# Editing a minibinder against a Spirochaetales cytidylate kinase

The target, cytidylate kinase from Spirochaetales: MRIAISGKSGCGNTTVSTMVAERLGYPMINYTFRTMAKERGIDFWEFHRMAEKDDSIDRELDERQIALAMAQENCVLGSRLAIWMLEEADVKIYLTASVEERARRIFRREGGEPGKKLEETRERDAFDSARYARIYGIDNNDASRADMVIDTEGRTPEEVTDIIISYVSRGVTLGAHVHGRDCTKKNR

The starting 68-residue minibinder: RVEYVLEYEEDGRERRIILRERRALPLDALLEIAEAVVRSLRAAARRAGRALRDPRIRLYQAGDRASR

Structure prediction before any mutation:
């Protein structure tokens, strides 16, 4: 079973994806922009500047994440675009929270100027949305591709993970083990 | 295509979980998800030092509110 988890910055996507992978005993796909730079022997900041000028680097990152996920029978891929890019995912989950809540979560994690974090979060959202539309024609405000959309406001990562596990384990809970099969087919 | 909506109220705000399934889910699978939400609501009330009132969770199929 391959699980794709997406959400805007500050939705808890990375933390929840890690916890879901741990609870299921699945590998988590952990191929990042920094991983790419390291493989190429390029300084991270130099590679970042190259990527700003070349959309093909963003495409290559997403393609490598898909290839790594497709090499696994079971995995979790957590990224801002996973539910759109990993079309073969058996389960597609989208996490939501208000921009105010996401800004608070980001501030707790990163620190910085408290009065500016909301504005920075809005700017990041706008930059990301414009980039996804330009590169892929994806509207990351449209969660219609997700099998499950979860409002995470007021929830801890553990609580969100519990809800996801209850959802994805429904095939196992209904009796017959689904060995190497699509677990979204509940009545098998 | 079958869409289920799990709605609940917390601190005067309505929240929801949306499920978009290719096939109808068994009732016990839907109730398991609802139980995870109830556990979360109880945990949140305890963190806030509040007594939990009976949580009101509405589970329905989109377009058919009579068959919950």
């Amino acid at each position: 079973m391959r699980i794709a988890i997406s959400g805007k910055s500050g939705c808890g996507n990375t933390t929840v994806s890690t916890m879901v992978a741990e609870r299921l005993g699945y590998p988590m796909i952990n191929y990042t922009f920094r991983t790419m730079a390291k493989e190429r022997g390029i300084d991270f900041w130099e590679f970042h500047r190259m990527a700003e000028k070349d959309d093909s680097i963003d495409r290559e990152l997403d393609e490598r994440q898909i290839a790594l996920a497709m090499a696994q029978e079971n995995c979790v891929l957590g990224s801002r675009l996973a539910i759109w890019m990993l079309e073969e995912a058996d389960v597609k989950i989208y996490l939501t929270a208000s921009v105010e809540e996401r800004a608070r979560r980001i501030f707790r994690r990163e620190g910085g100027e408290p009065g500016k974090k909301l504005e920075e979060t809005r700017e990041r959202d706008a930059f990301d949305s414009a980039r996804y539309a330009r590169i892929y024609g994806i509207d990351n405000n449209d969660a219609s591709r997700a099998d499950m959309v979860i409002d995470t406001e007021g929830r801890t990562p553990e609580e969100v993970t519990d809800i996801i596990i209850s959802y994805v384990s429904r095939g196992v809970t209904l009796g017959a083990h689904v060995h190497g099969r699509d677990c979204t087919k509940k009545n098998r | 295509r079958v869409e289920y909506v799990l709605e609940y109220e917390e601190d005067g705000r309505e929240r929801r979980i949306i499920l978009r399934e290719r096939r109808a889910l068994p009732l016990d699978a839907l109730l398991e998800i609802a139980e995870a939400v109830v556990r979360s609501l109880r945990a949140a009330a305890r963190r806030a030092g509040r007594a939990l009132r009976d949580p009101r969770i509405r589970l329905y199929q989109a377009g058919d509110r009579a068959s919950r």

Every structure and binding effect described here is computed, and none has been measured.

The site is an exposed strand of the target, around Met148 to Asp151, and the neighboring helix from Glu159 to Arg170. The binder's second strand pairs with that target strand, while its first helix lies against the target helix. Between them sit the target's hydrophobic Met148, Ile150, Ile163 and Tyr167, with Arg155 and Glu159 forming a charged rim. Below, residues numbered up to 68 are the binder's, and all higher numbers are the target's.

## 1. Arg20 to His

Arg20, on the binder's second strand, hydrogen-bonds to the backbone of target Ala143, rests against Ser144 and Asp147, and pairs with Asp147 through the main chain. The predicted interaction between the target and the His20 mutant is essentially unaffected, and the starting design remains the running best.

Histidine loses the bond to Ala143 but keeps the strand pairing and touches Ser144 and Ala146. As the pose shifts, Arg15 gains a bond to the Asp151 backbone and Glu21 loses its bond to Tyr167, so gains and losses may cancel.

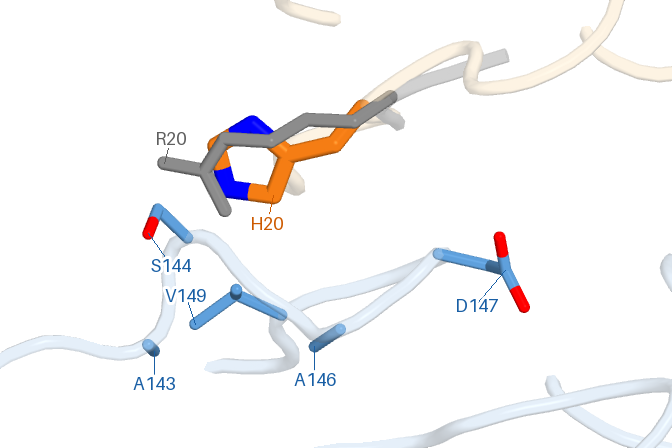
Arg20 to His beside target Ala143, Ser144, Ala146 and Asp147, with the old side chain gray, the new one orange and target residues blue. In every panel, a dashed line is a polar contact in that particular model; the text goes by what most predictions agree on, which may be fewer bonds.

## 2. Ala24 to Pro

Here we examine proline in place of Ala24, a loop residue with no lasting target contact. Predicted binding is greatly enhanced, and this mutant becomes the running best.

Pro24 stays clear of the target too, so contacts do not explain the gain. Proline restricts the backbone, and it may steady the connection between the binding strand and helix.

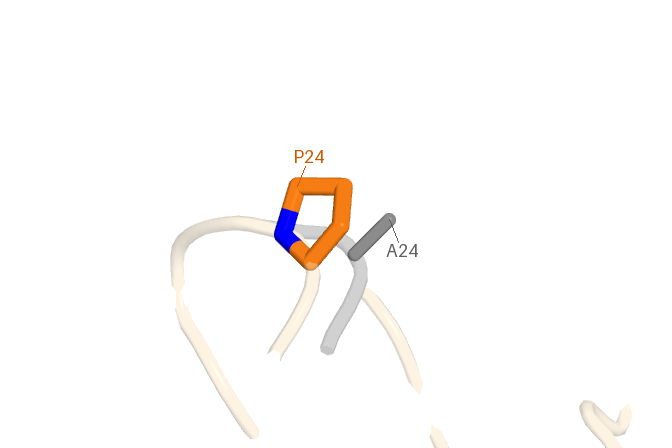
Ala24 to Pro, with no target residue near enough to draw.

## 3. Leu31 to Arg and Arg47 to Pro

Both positions lie in the first helix. Leu31 touches target Lys186, while Arg47 forms a salt bridge with Glu159 and bonds to the Gly154 backbone, close to the like-charged Arg155. The calculation suggests much poorer binding, and both edits are dropped.

The mutant has no reliable placement on the target. Proline cannot make the salt bridge and tends to break helices, and Arg31 would bring positive charge toward a lysine. Either could be responsible.

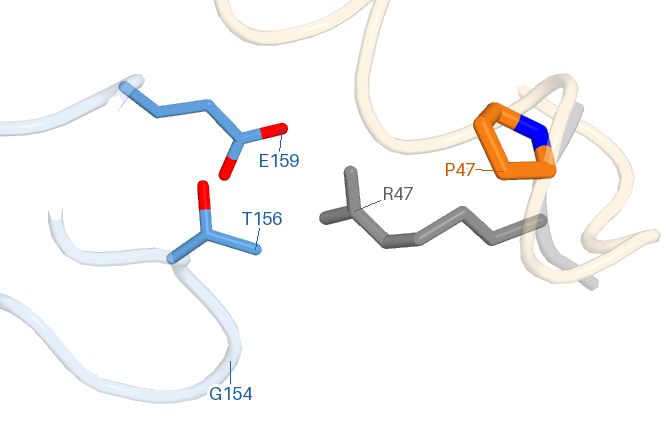
Arg47 to Pro near target Gly154, Thr156 and Glu159.

## 4. Arg16 to Gln

Arg16, on the second strand, only grazes target Val149 and Asp151. It seems that glutamine, placed in the running best, is strongly unfavorable to predicted binding, so arginine stays.

No convincing complex emerges, which is more than such faint contacts would explain. Perhaps the positive charge helps near this acidic stretch of the target, or supports the binder's own sheet.

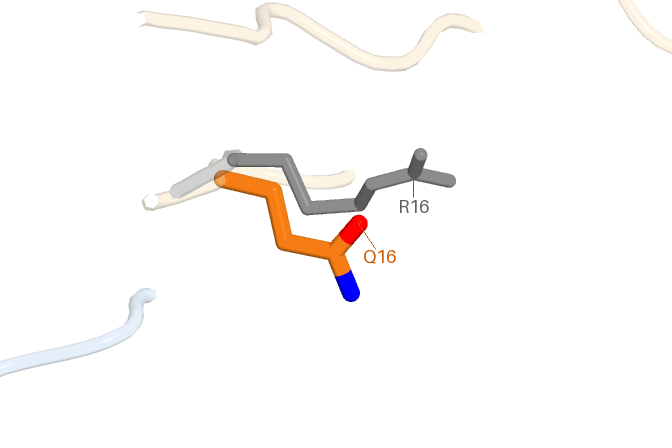
Arg16 to Gln, shown without any target residues nearby.

## 5. Val2 to Ile and Arg42 to Leu

Val2, on the first strand, is away from the target, and helical Arg42 lies against Arg188 in the target's tail. The modelled interaction suffers badly, and the pair is set aside.

Neither new side chain holds a target contact. The binder shifts: Arg15 gains backbone bonds to Asp151 and Glu153, but Ile17 leaves Ile150 and Glu21 loses its bond to Tyr167. The added polar contacts apparently do not make up for this disturbance, which cannot be assigned to either edit alone.

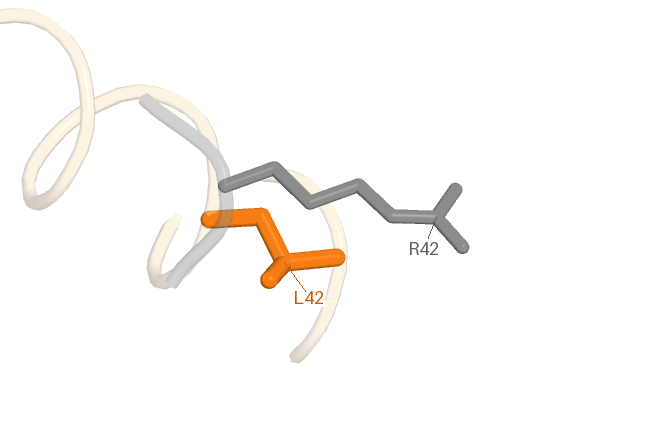
Arg42 to Leu with the two binders superimposed and no target residue in range.

## 6. Ile17 to Leu and Asp28 to Asn

This mutant edits Ile17, which nestles among target Met148, Ile150 and Ile163, and Asp28, a helix residue that brushes Arg181. Computed binding is sharply diminished, and neither edit is kept.

The binder finds no dependable position. Leucine branches farther from the backbone than isoleucine and favors strands less, so it may fit this hydrophobic patch poorly. The lost charge at position 28 could also contribute.

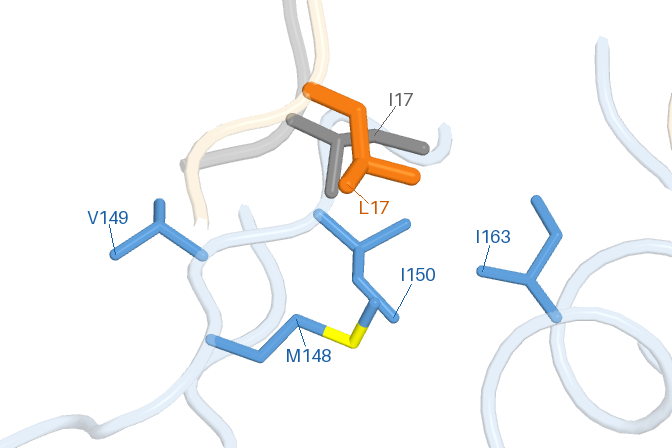
Ile17 to Leu among target Met148, Val149, Ile150 and Ile163.

## 7. Ile18 to Leu and Glu35 to Arg

Ile18 pairs with target Val149 through the main chain, and helical Glu35 makes a salt bridge with Arg188. The model points to far poorer binding, so the running best stands.

Leu18 keeps the pairing and adds side-chain contact with Val149, but Arg35 has no partner. In the shifted pose, Ile17 again leaves Ile150 and Arg1 loses a salt bridge with Asp147. The charge reversal is a plausible cause, though it is not isolated.

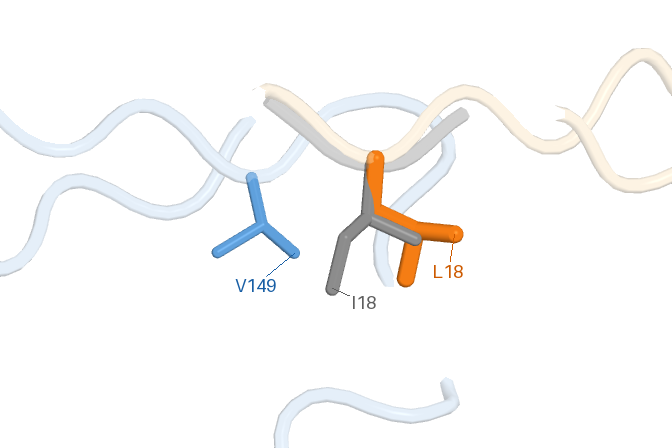
Ile18 to Leu beside target Val149.

## 8. Arg23 to Glu

In the running best, loop residue Arg23 has no persistent target contact. Glutamate here appears inconsequential for predicted binding and is not adopted.

Glu23 likewise finds no partner, and the loss of the bridge between Arg1 and target Asp147 carries no evident cost. This loop position seems to accept either charge.

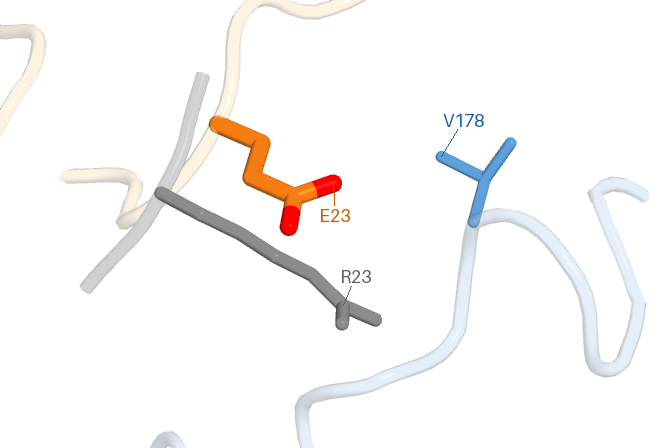
Arg23 to Glu with target Val178.

## 9. Tyr8 to Arg and Leu19 to Gln

Tyr8, on the first strand, skims target Asp151 and Arg155, while Leu19, on the second, sits against Met148 and Tyr167. The mutant's predicted interaction with the target suffers heavily, and both edits are discarded.

Its placement is too uncertain to read contacts from. Glutamine would put a polar amide into the hydrophobic center, and Arg8 might repel Arg155.

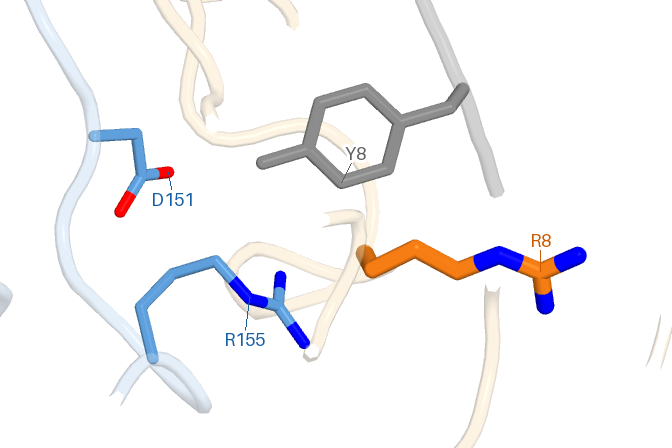
Tyr8 to Arg near target Asp151 and Arg155, with the designs overlaid.

## 10. Arg20 to Met and Ala36 to Val

These edits replace Arg20, with its bonds to the backbones of target Ala143 and Asp147, and Ala36, which faces Ile163 from the helix. Modelled binding is greatly diminished, and the running best is unchanged.

No trustworthy pose results. Methionine cannot bond to Ala143, but histidine gave up that bond at little cost, so that loss alone is an incomplete explanation. The pair does not separate the lost polarity at 20 from the added bulk at 36.

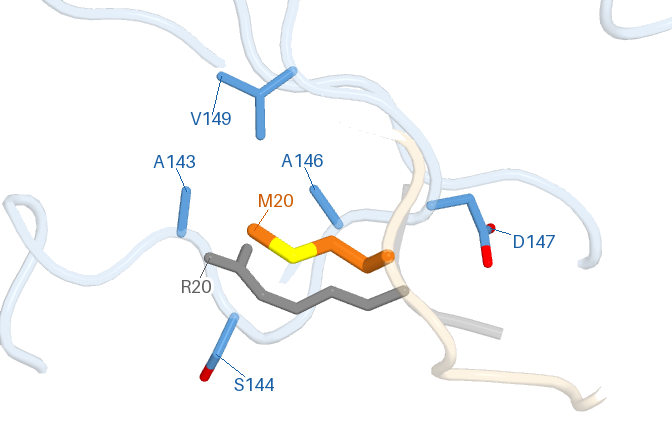
Arg20 to Met beside target Ala143, Ser144, Ala146 and Asp147.

## 11. Arg47 to Met

Arg47, which links the helix to target Glu159 and the Gly154 backbone, is now edited alone. The prediction suggests much poorer binding, so arginine is retained.

The mutant does not settle convincingly on the target. Methionine is long and comfortable in a helix, so the likely problem is the missing guanidinium group, with its charge and hydrogen bonds. The same loss may have mattered in mutant 3.

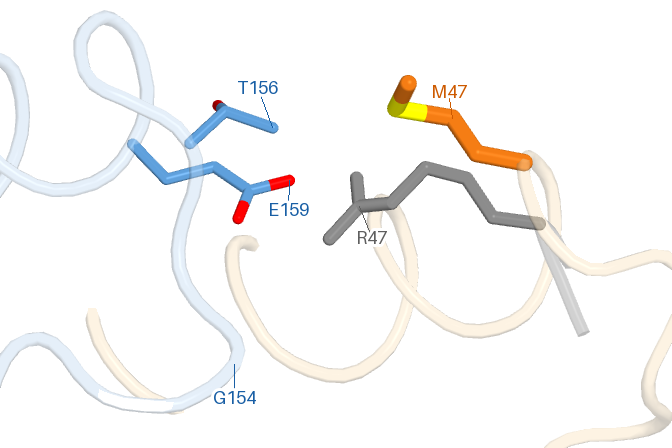
Arg47 to Met near target Gly154, Thr156 and Glu159, with the designs superimposed.

## 12. Glu35 to Ala and Ala36 to Gly

Glu35 bridges to target Arg188, and its helical neighbor Ala36 touches Ile163. Trimming both appears highly unfavorable to computed binding, and neither edit goes forward.

There is no well-defined complex to inspect. Alanine removes the bridging charge, while glycine removes the methyl group facing Ile163 and probably loosens the helix.

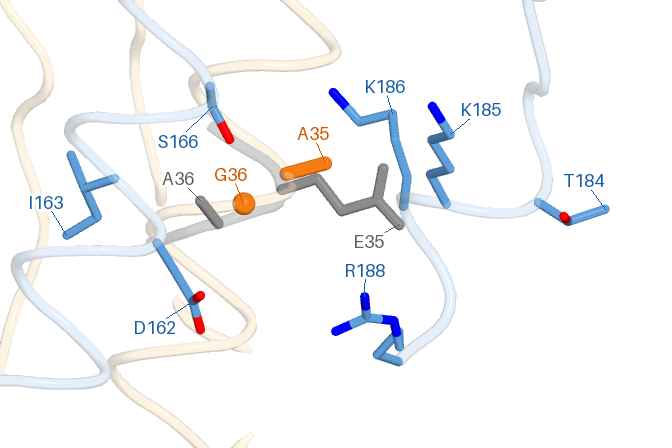
Ala36 to Gly and Glu35 to Ala, overlaid near target Asp162, Ile163, Ser166 and Arg188.

## 13. Glu10 to Arg and Arg39 to Thr

Glu10, on the first strand, forms a salt bridge with target Arg155, and helical Arg39 lies against the like-charged Arg188. The predicted interaction suffers severely, and the edits are left behind.

The model cannot place this mutant with confidence. Arg10 would turn an attraction to Arg155 into a repulsion, although threonine's weak helix preference could also play a part.

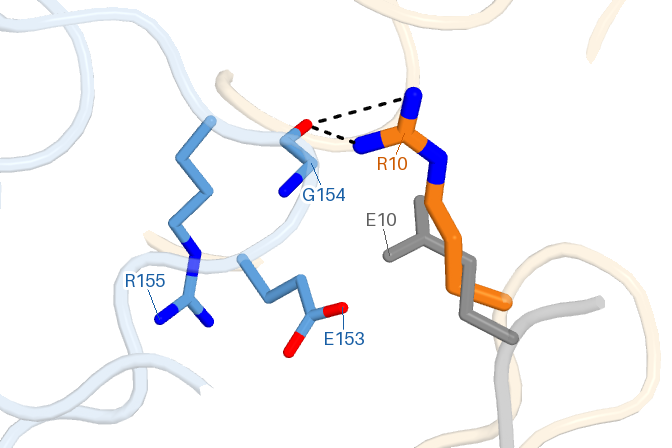
Glu10 to Arg beside target Glu153, Gly154 and Arg155.

## 14. Val2 to Ile and Ala36 to Val

Here two earlier edits are combined, at Val2, off the interface, and Ala36, against target Ile163. Predicted binding is enhanced, and this mutant becomes the running best.

Ile2 remains out of contact. With a shift in pose, Val36 reaches Asp162 and Ser166 as well as Ile163, plausibly filling space that alanine left open, though it is not tested alone. In hindsight, Leu42 and Met20 become the likelier causes of the losses in mutants 5 and 10.

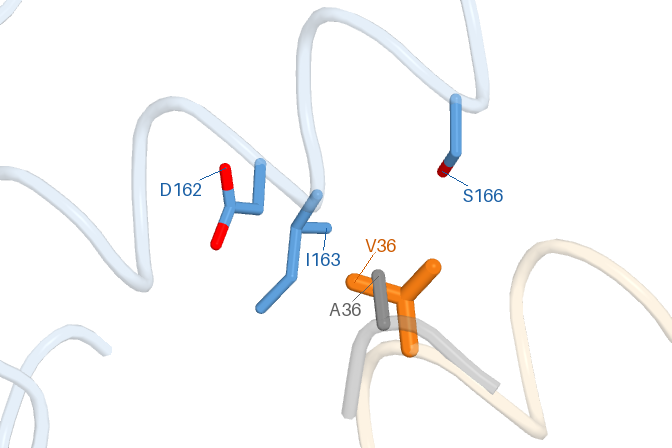
Ala36 to Val against target Asp162, Ile163 and Ser166.

## 15. Leu19 to Ile and Arg23 to Glu

Leu19 rests on target Met148 and Tyr167, while Arg23 is free of the target. The calculation suggests better binding, and both edits join the running best.

Ile19 keeps the same partners, and Glu23 has none. Elsewhere, Arg15 gains a bond to the Glu153 backbone, and Arg20 stops leaning on Asp147. Since Glu23 alone made little difference in an earlier background, Ile19 is the likelier contributor, perhaps because a β-branched side chain steadies the strand while staying hydrophobic.

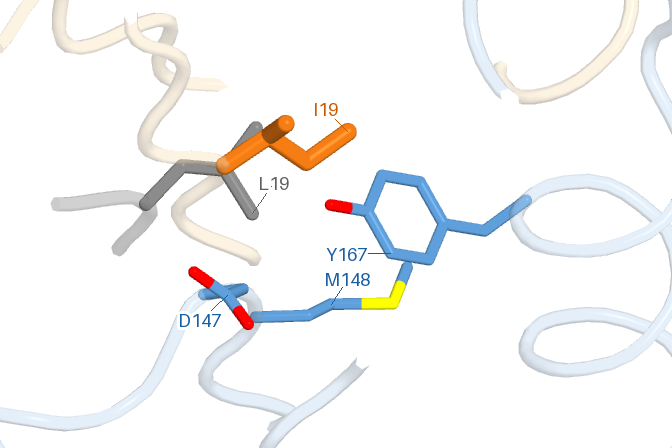
Leu19 to Ile beside target Asp147, Met148 and Tyr167.

## 16. Tyr8 to Trp and Ala34 to Lys

Tyr8 lightly touches target Asp151 and Arg155, and Ala34, in the helix, makes no regular contact. Placed in the running best, the pair appears favorable to modelled binding and is carried forward.

Trp8 only brushes Arg155, and Lys34 does not engage the target. The contacts leave the gain unexplained; either edit might act through the binder's own fold.

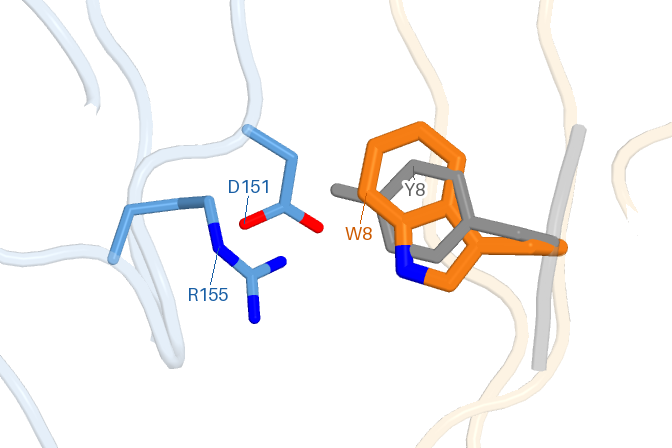
Tyr8 to Trp near target Asp151 and Arg155.

## 17. Trp8 to Asp and Arg20 to Tyr

Trp8 grazes target Arg155. Arg20 now bonds to the backbones of Ala143 and Ala146, touches Ser144 and pairs with Asp147. The predicted interaction with this mutant suffers greatly, and neither edit is kept.

Asp8 makes a salt bridge with Arg155, but as the pose shifts, Glu10 loses its own bridge and Ser40 its packing against that residue. The new bridge thus seems only to replace an old one. Meanwhile, Tyr20 retains just the main-chain pairing, so both edits may contribute.

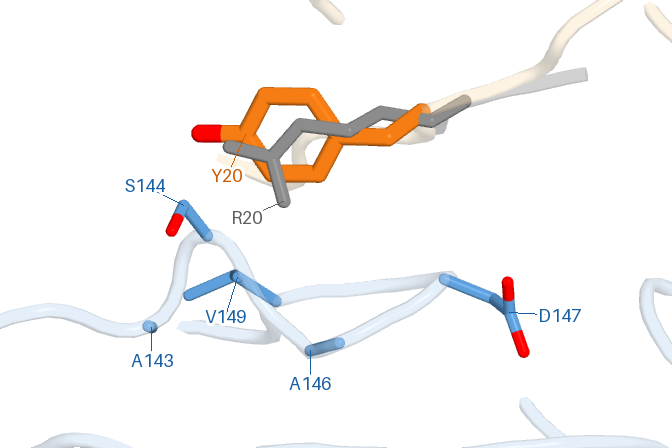
Arg20 to Tyr beside target Ala143, Ser144, Ala146 and Asp147.

## What this target wants from a binder

The best design overall is mutant 16: RIEYVLEWEEDGRERRIIIREREPLPLDALLEIKEVVVRSLRAAARRAGRALRDPRIRLYQAGDRASR

It carries Val2 to Ile, Tyr8 to Trp, Leu19 to Ile, Arg23 to Glu, Ala24 to Pro, Ala34 to Lys and Ala36 to Val. Its interface is confidently modelled, and its predicted binding is far better than that of the start.

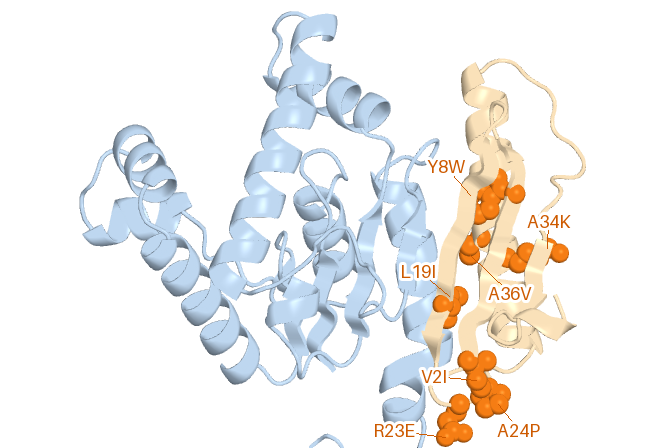
The whole final complex, with the target pale blue, the binder pale orange and side chains that differ from the start as orange spheres.

The predictions favor a binder that extends the target's sheet, with positions 16, 18 and 20 pairing with Asp151, Val149 and Asp147. Between them, isoleucines at 17 and 19 cover the target's Met148, Ile150, Ile163 and Tyr167. The binder's helix completes this hydrophobic center with Ile33, Val37 and a compact side chain at 36, where the best design has valine.

Around the rim, they favor complementary polar groups: Glu10 and Ser40 for target Arg155, Arg47 for Glu159 and the Gly154 backbone, Glu21 for Tyr167, and Glu32 for Arg170. Arg20 reaches the backbone of the target's Ala143 and Ala146, although histidine was tolerated in the starting design. Away from the interface, proline at 24 gives the clearest predicted gain.

The clearest edits to avoid are Arg16 to Gln and Arg47 to Met, each costly by itself in the models. Paired edits give weaker evidence against a polar residue at 19, glycine at 36, methionine or tyrosine at 20, leucine at 17, 18 or 42, and losing the acids at 10 and 35.